The target is peptide deformylase from a marine sediment metagenome.

Target sequence: MFGDPVLREKSSSVKKVDNKTIKLIEDLEDTMRAASGVGIAANQIGVLKRVAVVDTGDGLIELINPKIIKKEGEIEQQEGCLSFYSLSCTIKRAEKISIITKNSKGKKVKINAEGLLARVIQHEIDHLNGVLIIDHASNEDRRKILLEMNELRKQYQEVKI

Starting minibinder: MSEAERVISYIEEKSKDASPEFKEKLELQKKVVSKGYNGALPLLFMIFLIMLKNGGKIFKFFP

Predicted starting complex, target first:
């Protein structure tokens, strides 16, 4: 959950794509769809594995042990995050990227991405490294969002009891 | 009562008067919660509260 230490931890590589990894991919997709997101990393649901999913409108992309091998260009745009839904930050990202990743079939694939897809993939890889968009927020905006998240946390605790 | 069941009950109570469109969107959230995947519960609860505050509107991760 927001402010949860797992969001700051670096996720572990998947050694073998097995049924646990496939189940995780399914859970990530279900959670992303339920939250109306375009991407989600496993540590956002408390699983410290280097797994994420992305769908910017052209179908699901599965990311297992993704690595960016090439970056081109630079563009600033606003980003939100499912874990900090009320926060929007202007973030500088590479305009185009090439990545190597495994898919749920265990196959190593190369993906060339640009525009929104490139931005979302970089965002999710940051999550896997414990890097959050709140790191780019002003001190004032960070203070405000942390107060809001603390109130939501209290409401959650009341419900879970 | 499980944490998942408590979250589902809260969603249903707070969304009794919600539009049919909002309730339809909530069915997917309740399905994920009911699977007992506890790691997703705080995230989905936060998204529900934001939806309720914004009249049931849901926006994609990026504008």
């Amino acid at each position: 959950m927001f402010g949860d230490p797992v969001l700051r931890e670096k996720s572990s590589s998947v050694k073998k794509v097995d049924n646990k990894t496939i189940k995780l991919i399914e859970d990530l997709e279900d959670t992303m769809r339920a939250a109306s997101g375009v991407g989600i990393a496993a540590n956002q649901i408390g699983v410290l594995k280097r797994v994420a999913v992305v769908d910017t409108g052209d179908g699901l992309i599965e990311l297992i042990n993704p690595k960016i091998i090439k970056k081109e260009g630079e563009i600033e745009q606003q980003e939100g995050c499912l874990s900090f839904y009320s926060l929007s930050c202007t973030i500088k990202r590479a305009e185009k990227i090439s990545i190597i990743t495994k898919n749920s079939k265990g196959k190593k694939v190369k993906i060339n991405a640009e525009g929104l897809l490139a931005r979302v993939i970089q965002h999710e890889i940051d999550h896997l490294n414990g890097v959050l968009i709140i790191d780019h927020a002003s001190n004032e905006d960070r203070r405000k969002i942390l107060l809001e998240m603390n109130e939501l946390r209290k409401q959650y605790q009341e419900v879970k009891i | 009562m499980s944490e998942a069941e408590r979250v589902i009950s809260y969603i249903e109570e707070k969304s009794k008067d919600a539009s049919p469109e909002f309730k339809e969107k909530l069915e997917l959230q309740k399905k994920v919660v009911s699977k007992g995947y506890n790691g997703a519960l705080p995230l989905l609860f936060m998204i529900f509260l934001i939806m309720l505050k914004n009249g049931g509107k849901i926006f994609k991760f990026f504008p």

Every structure and outcome here reflects how a prediction model sees the interface, and none is a laboratory measurement.

## Ile47Leu, Phe61Met and Phe62Tyr

What do three conservative edits to the binder, Ile47Leu, Phe61Met and Phe62Tyr, achieve together? The variant ranks lower than the starting design, which remains the incumbent, our best so far.

Ile47, in helix 3, originally rests against target Ala35, Leu82 and Tyr85. In the binder's tail, Phe61 meets target Cys81 and Leu82, while Phe62 lies among target Glu79, Leu116, Arg119 and Val120. An added hydroxyl may suit that partly greasy site poorly, but the variant cannot be placed reliably and no single edit can be blamed.

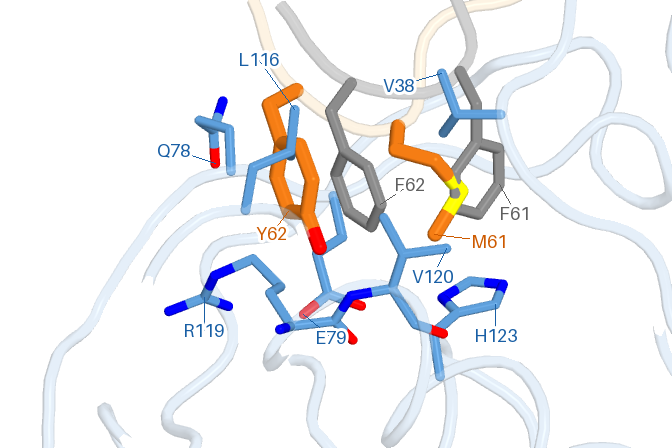
Phe62Tyr and Phe61Met near target Glu79, Leu116 and Val120, with old side chains gray, new ones orange and target residues blue. These views use one predicted model apiece and draw its polar contacts as dashes; only those that persist from model to model count as bonds in the text.

## Arg6Asp, Leu28Gln and Lys60Tyr

How does the binder fare with Arg6Asp, Leu28Gln and Lys60Tyr? It is predicted to bind far worse, and the edits are dropped.

The incumbent's Arg6, in helix 1, hydrogen bonds to the backbone of target Lys160 and Ile161. Its Leu28, in helix 2, covers target Ala34, while its Lys60 has no consistent partner. Aspartate cannot donate arginine's hydrogen bonds, and glutamine makes a nonpolar contact polar. Either could help explain why no dependable complex emerges.

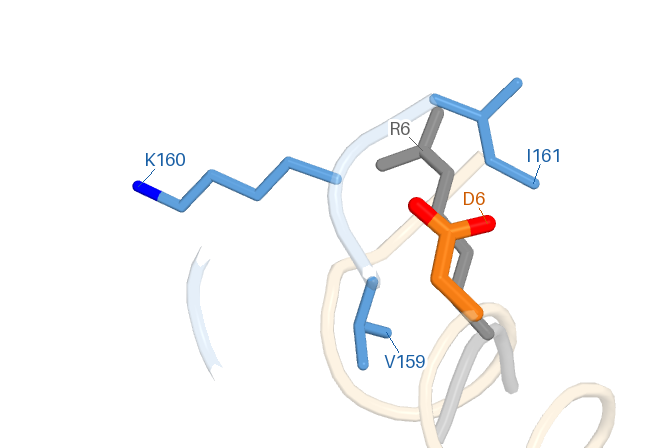
Arg6Asp beside target Val159, Lys160 and Ile161.

## Gly39Phe, Phe48Tyr and Lys60Pro

What happens when Gly39Phe, Phe48Tyr and Lys60Pro arrive together? The variant is inferior by the score, so the incumbent stays.

Binder Gly39, in helix 3, only grazes target Ile45, and neither Phe48 nor Lys60 holds a lasting contact. The variant's placement is uncertain. A ring in place of glycine may crowd the interface, or proline may constrain the tail, but these effects cannot be separated.

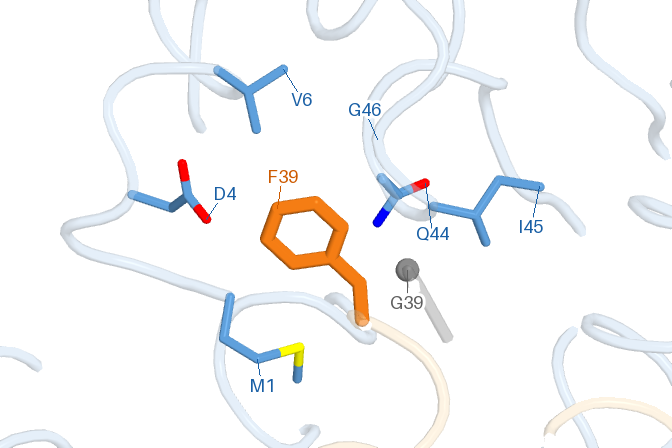
Gly39Phe near target Met1, Gln44 and Ile45.

## Phe59Tyr

Does Phe59Tyr, which adds a hydroxyl in the binder's tail, make a difference? It ranks about the same and is not kept.

Phe59 hydrogen bonds to target Tyr85 through its backbone, whereas Tyr59 merely brushes target Ser36. Elsewhere, binder Tyr37 gains a hydrogen bond to target Asp27, so the loss and gain may cancel.

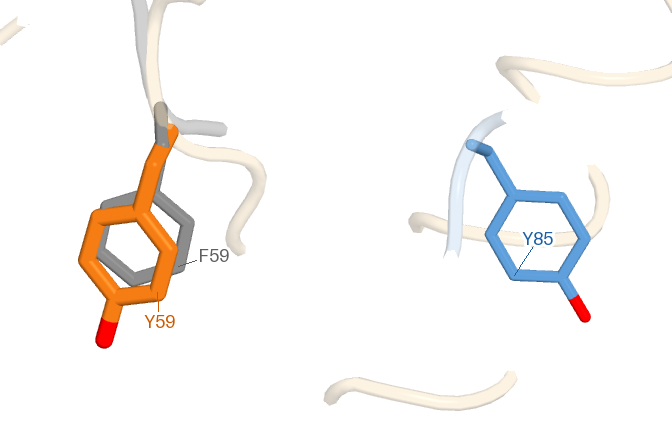
Phe59Tyr with target Tyr85.

## Val7Pro, Phe45Asn and Ile47Glu

Where do Val7Pro, Phe45Asn and Ile47Glu leave the design? They are predicted to diminish binding sharply, and none is retained.

In the incumbent, Phe45 lies against target Gln155, Tyr156 and Val159, and Ile47 against target Ala35, Leu82 and Tyr85. Polar replacements probably match these largely hydrophobic surfaces badly. Binder Val7 makes only faint contact, but proline there could disrupt helix 1. Any of these might account for the lack of a convincing bound arrangement.

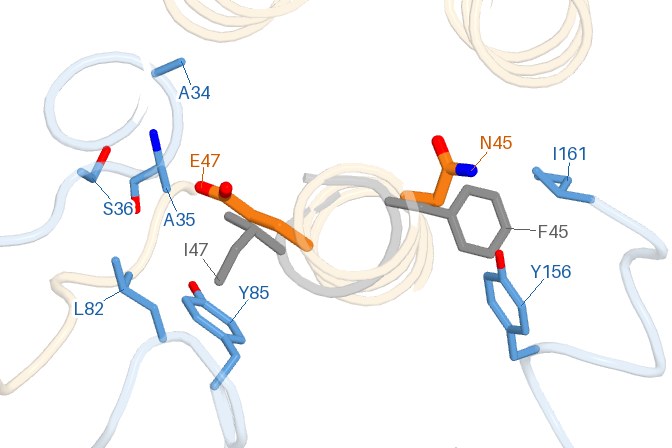
Ile47Glu and Phe45Asn with target Ala35, Leu82, Tyr85 and Tyr156.

## Lys35Phe

What comes of trading a charge for a ring with Lys35Phe? The variant ranks lower and is set aside.

Lys35, in the binder's second helix, forms a salt bridge with target Asp30. Phenylalanine cannot pair with a carboxylate, which plausibly explains the decline, although the new complex is too uncertain to inspect.

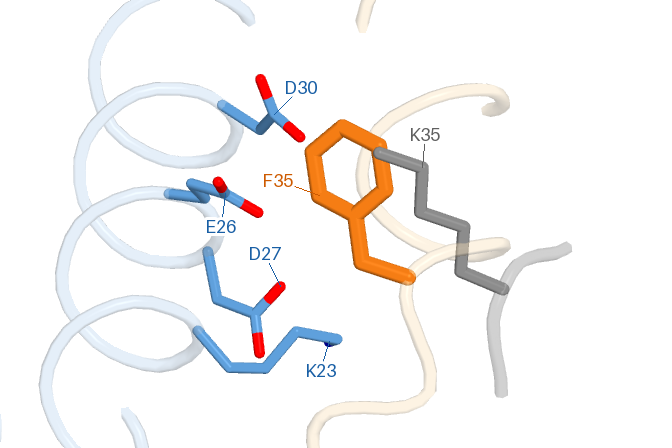
Lys35Phe, overlaid on the incumbent's pose, near target Glu26, Asp27 and Asp30.

## Leu41Arg

How does Leu41Arg, a new charge in helix 3, affect the binder? It is predicted to bind better, and this variant becomes the incumbent.

Both leucine and arginine only skim target Tyr156, and binder Arg6 loses its packing against target Lys160. A charged side chain may be more comfortable at the interface's edge, but the contacts do not explain the gain.

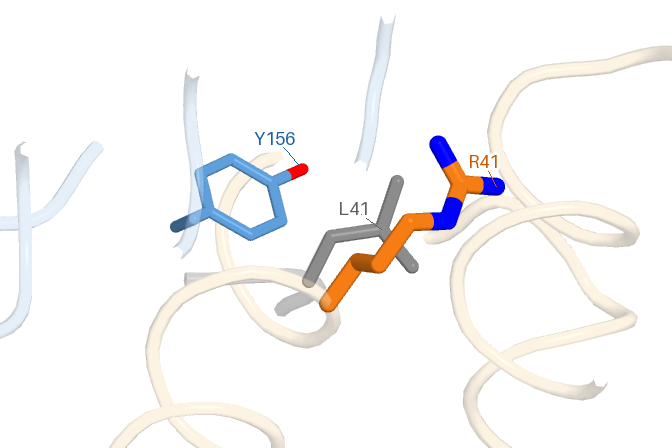
Leu41Arg next to target Tyr156.

## Gly39Ala

What does a single methyl group, added by Gly39Ala, do? The variant is inferior by the score to the new incumbent, so glycine stays.

Binder Gly39 sits just within reach of target Gln44 and Ile45, and alanine makes fuller contact with Ile45. Other contacts appear too, but binder Ala40 trades target Thr31 for Ile45, and binder Phe45 loses target Gln155. Even a small side chain here may nudge helix 3 out of its preferred seat.

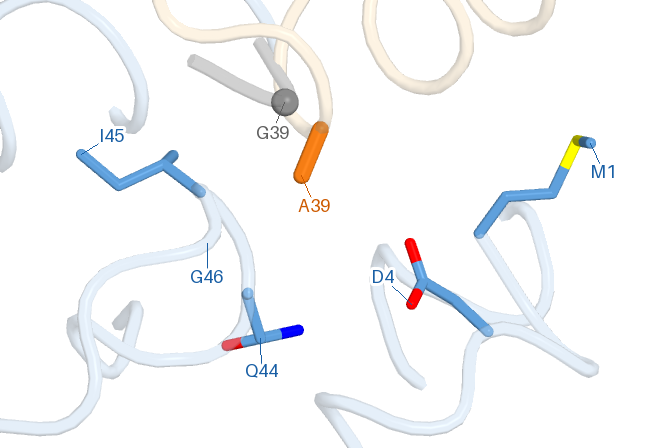
Gly39Ala beside target Gln44, Ile45 and Gly46.

## Leu44Gln

How does helix 3 take the edit Leu44Gln? The variant ranks far lower and is discarded.

The incumbent's Leu44 covers target Ala34 and Ala35. Glutamine instead hydrogen bonds to the backbone of target Thr31, while packing against that threonine passes from binder Ala40 to Val32. The new bond probably cannot repay the loss of hydrophobic cover and the cost of taking an amide out of water.

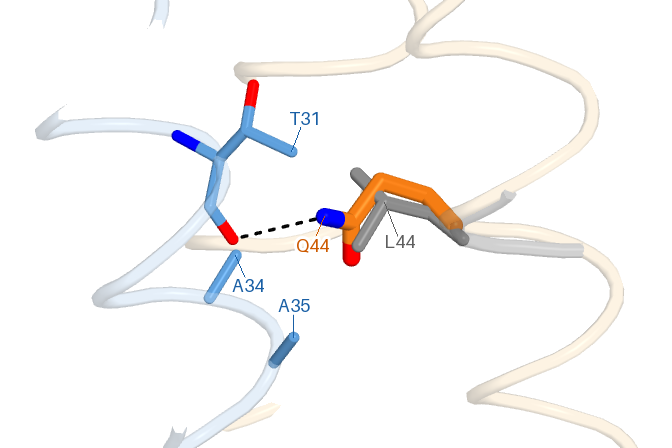
Leu44Gln with target Thr31, Ala34 and Ala35.

## Val32Phe

What follows from enlarging a helix 2 side chain with Val32Phe? Predicted binding is much worse, so valine remains.

Binder Val32 fits against target Asp30 and Ala34. With phenylalanine, no trustworthy placement is found. Since both residues are hydrophobic, size or shape is the likely cause: the ring may not fit between the helices.

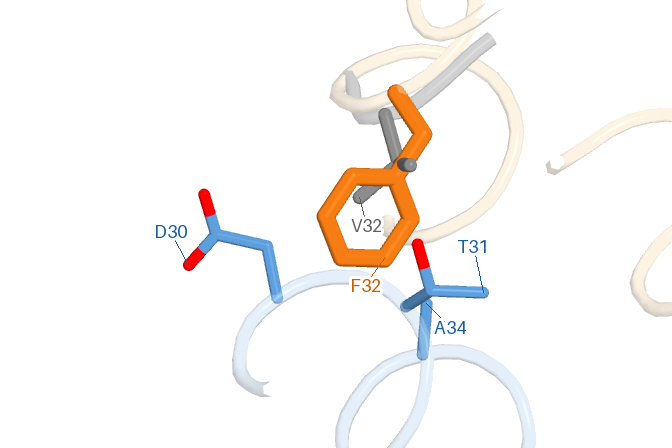
Val32Phe, superimposed on the incumbent's pose, by target Asp30, Thr31 and Ala34.

## Leu44Arg

What about a long, charged side chain, with Leu44Arg? This edit is predicted to diminish binding greatly and is not adopted.

Target Ala34 and Ala35, the leucine's partners, offer nothing to balance a charge, and the variant has no well-defined position on the target. Together with the glutamine result, this suggests that binder position 44 needs to be nonpolar.

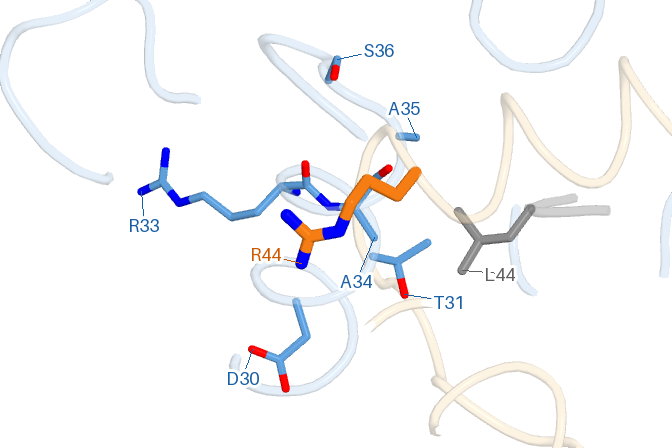
Leu44Arg, laid over the incumbent's pose, near target Thr31, Ala34 and Ala35.

## Leu28Glu

How does the binder respond to Leu28Glu in helix 2? It is far inferior by the score, and the incumbent stands.

Leu28 leans on target Arg33 and Ala34. Glutamate could in principle pair with that arginine, but no reliable complex appears. Nonpolar cover for Ala34 seems to matter more than a possible salt bridge.

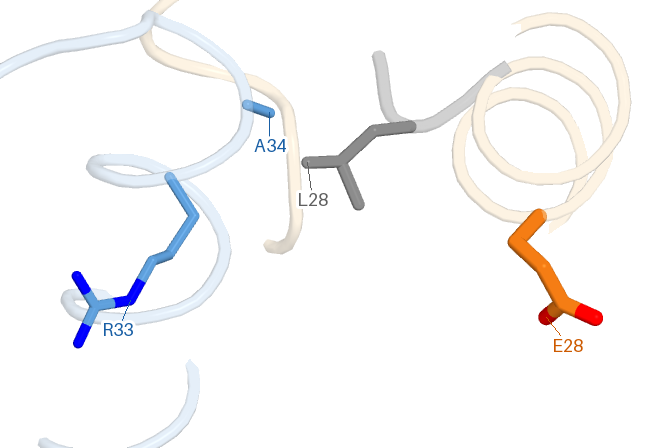
Leu28Glu, mapped onto the incumbent's pose, beside target Arg33 and Ala34.

## Val7Ile, Gln29Ile and Ile47Thr

What is the joint effect of Val7Ile, Gln29Ile and Ile47Thr, one in each helix? The variant ranks higher, and all three edits carry forward.

Binder Ile7 settles against target Tyr156, which valine hardly reached. Ile29 gives up glutamine's hydrogen bond to the backbone of target Ala34 but still touches that residue, and Thr47 keeps isoleucine's contact with target Ala35. Binder Arg6 and Met46 pick up target Lys160 and Met1 respectively, while binder Phe62 loses target Val120 and His123. Extra hydrophobic contact may help, but the credit belongs to the set.

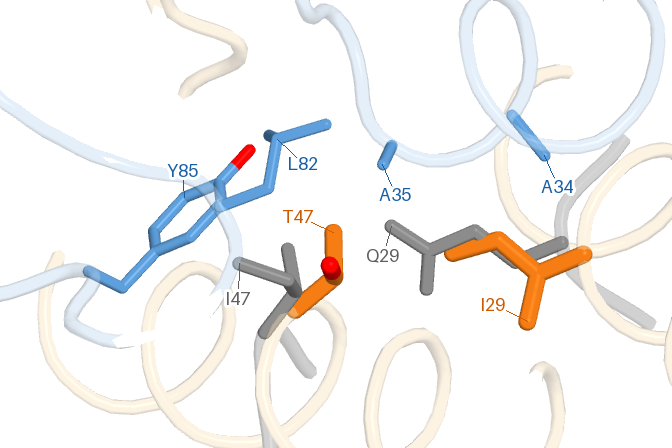
Ile47Thr and Gln29Ile with target Ala34, Ala35, Leu82 and Tyr85.

## Phe59His

Does a smaller, more polar ring, from Phe59His, change anything? Predicted binding is essentially unchanged, and the incumbent keeps its place.

Binder Phe59 now has only a glancing contact with target Ser36, and histidine finds no regular partner. As with tyrosine, the choice of ring here seems to matter little.

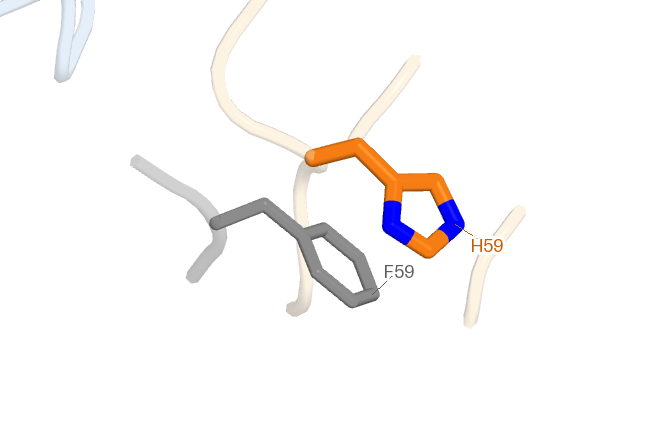
Phe59His, with no target residue near enough to draw.

## Pro63Leu

What does Pro63Leu do at the binder's C-terminus? It is predicted to boost binding and joins the incumbent.

Proline contacts target Val120 and His123 and shares a backbone hydrogen bond with target Cys81. Leucine keeps that packing, extends it to target Glu79 and Arg119, and bonds to the backbone of target Gly80 instead. Its longer side chain and freer backbone may fill this site more fully. Farther away, changes include a new salt bridge from binder Lys31 to target Asp30 and lost contact between binder Leu44 and target Thr31.

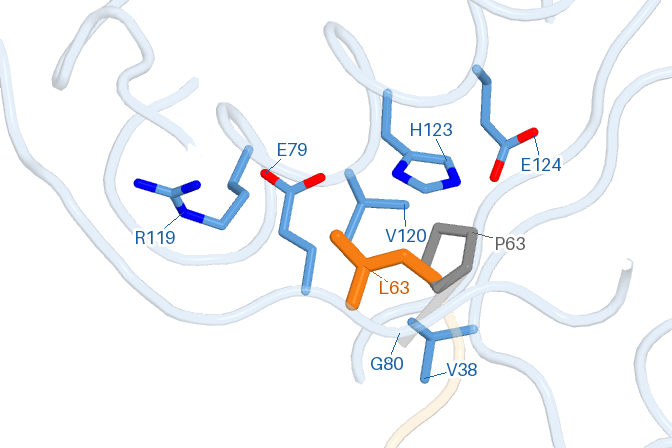
Pro63Leu among target Glu79, Gly80, Arg119, Val120 and His123.

## Phe62Ile

How does a branched side chain compare with a ring in Phe62Ile? The variant is predicted to bind worse, so phenylalanine stays.

In this incumbent, Phe62 nestles against target Cys81, Leu82 and Tyr85, with a backbone hydrogen bond to target Val38. Isoleucine retains all but the Cys81 contact, yet binder Lys60 loses its hydrogen bonds to the backbone of target Tyr85 and Ser86. The broad ring may help position the rest of the tail.

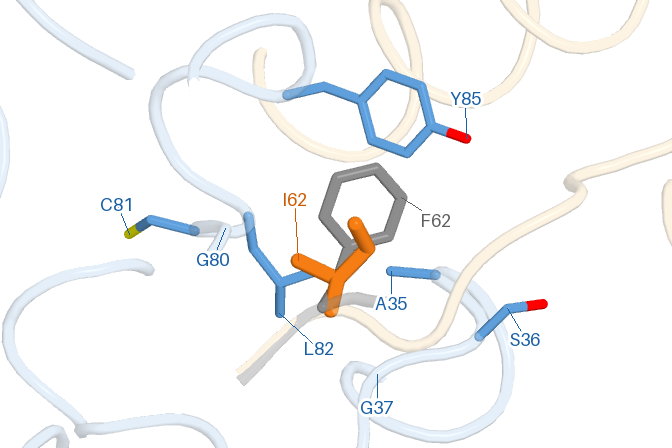
Phe62Ile near target Cys81, Leu82 and Tyr85.

## Met46Phe

What happens when Met46Phe puts a ring in helix 3? The variant is superior by the score and becomes the incumbent.

Methionine contacts target Tyr85, Met149 and Leu152, whereas phenylalanine reaches target Met1, Leu152, Arg153 and Tyr156. The binder shifts, and its Lys25, Val32 and Ala40 gain contacts around target Thr31 and Ala34 as helix 1 gives some up. The rigid ring may fit the target's C-terminal helix better, though the repositioning could also contribute.

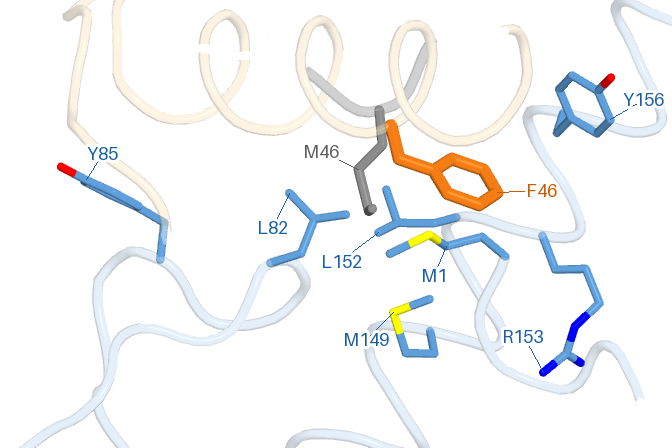
Met46Phe with target Met1, Leu152, Arg153 and Tyr156.

## What the target wants

The best design overall carries Val7Ile, Gln29Ile, Leu41Arg, Met46Phe, Ile47Thr and Pro63Leu. It ranks far higher than the start, and its interface is predicted with confidence.

Final sequence: MSEAERIISYIEEKSKDASPEFKEKLELIKKVVSKGYNGARPLLFFTFLIMLKNGGKIFKFFL

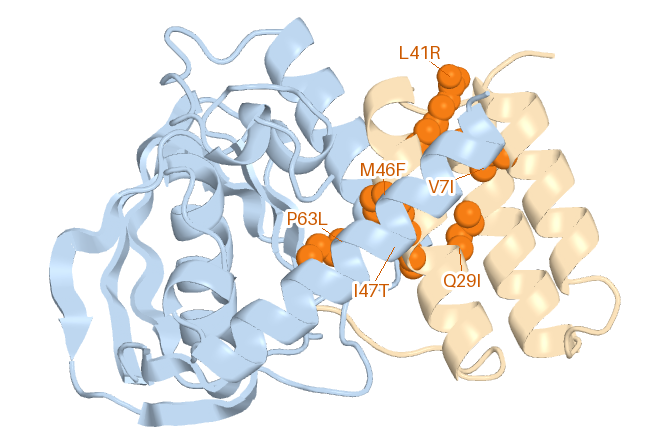
The final complex, with the target pale blue, the binder pale orange and side chains that differ from the start as orange spheres.

The predictions favor aliphatic cover over target Ala34 and Ala35, supplied by binder Leu28, Ile29, Val32 and Leu44, with Thr47 tolerated alongside. Nearby, they prefer lysine to phenylalanine at binder position 35 and glycine to alanine at 39. Arginine beats leucine at 41, for no clear structural reason.

Along the target's C-terminal helix, from Leu152 to Val159, the favored design presents large hydrophobic side chains: Phe45, Phe46 and Leu49, of which only Phe46 is tested alone. Binder Arg6 adds hydrogen bonds to the target's backbone. In the tail, the predictions favor Phe62 and Leu63, although their partners vary between models. They finish by target Leu116 and Val120, and by target Ala35 and Ile40, respectively. Binder position 59 accepts every ring tried.

Above all, the predictions favor keeping negative charge away from binder position 28, a bulky ring away from 32, and polar or charged side chains away from 44.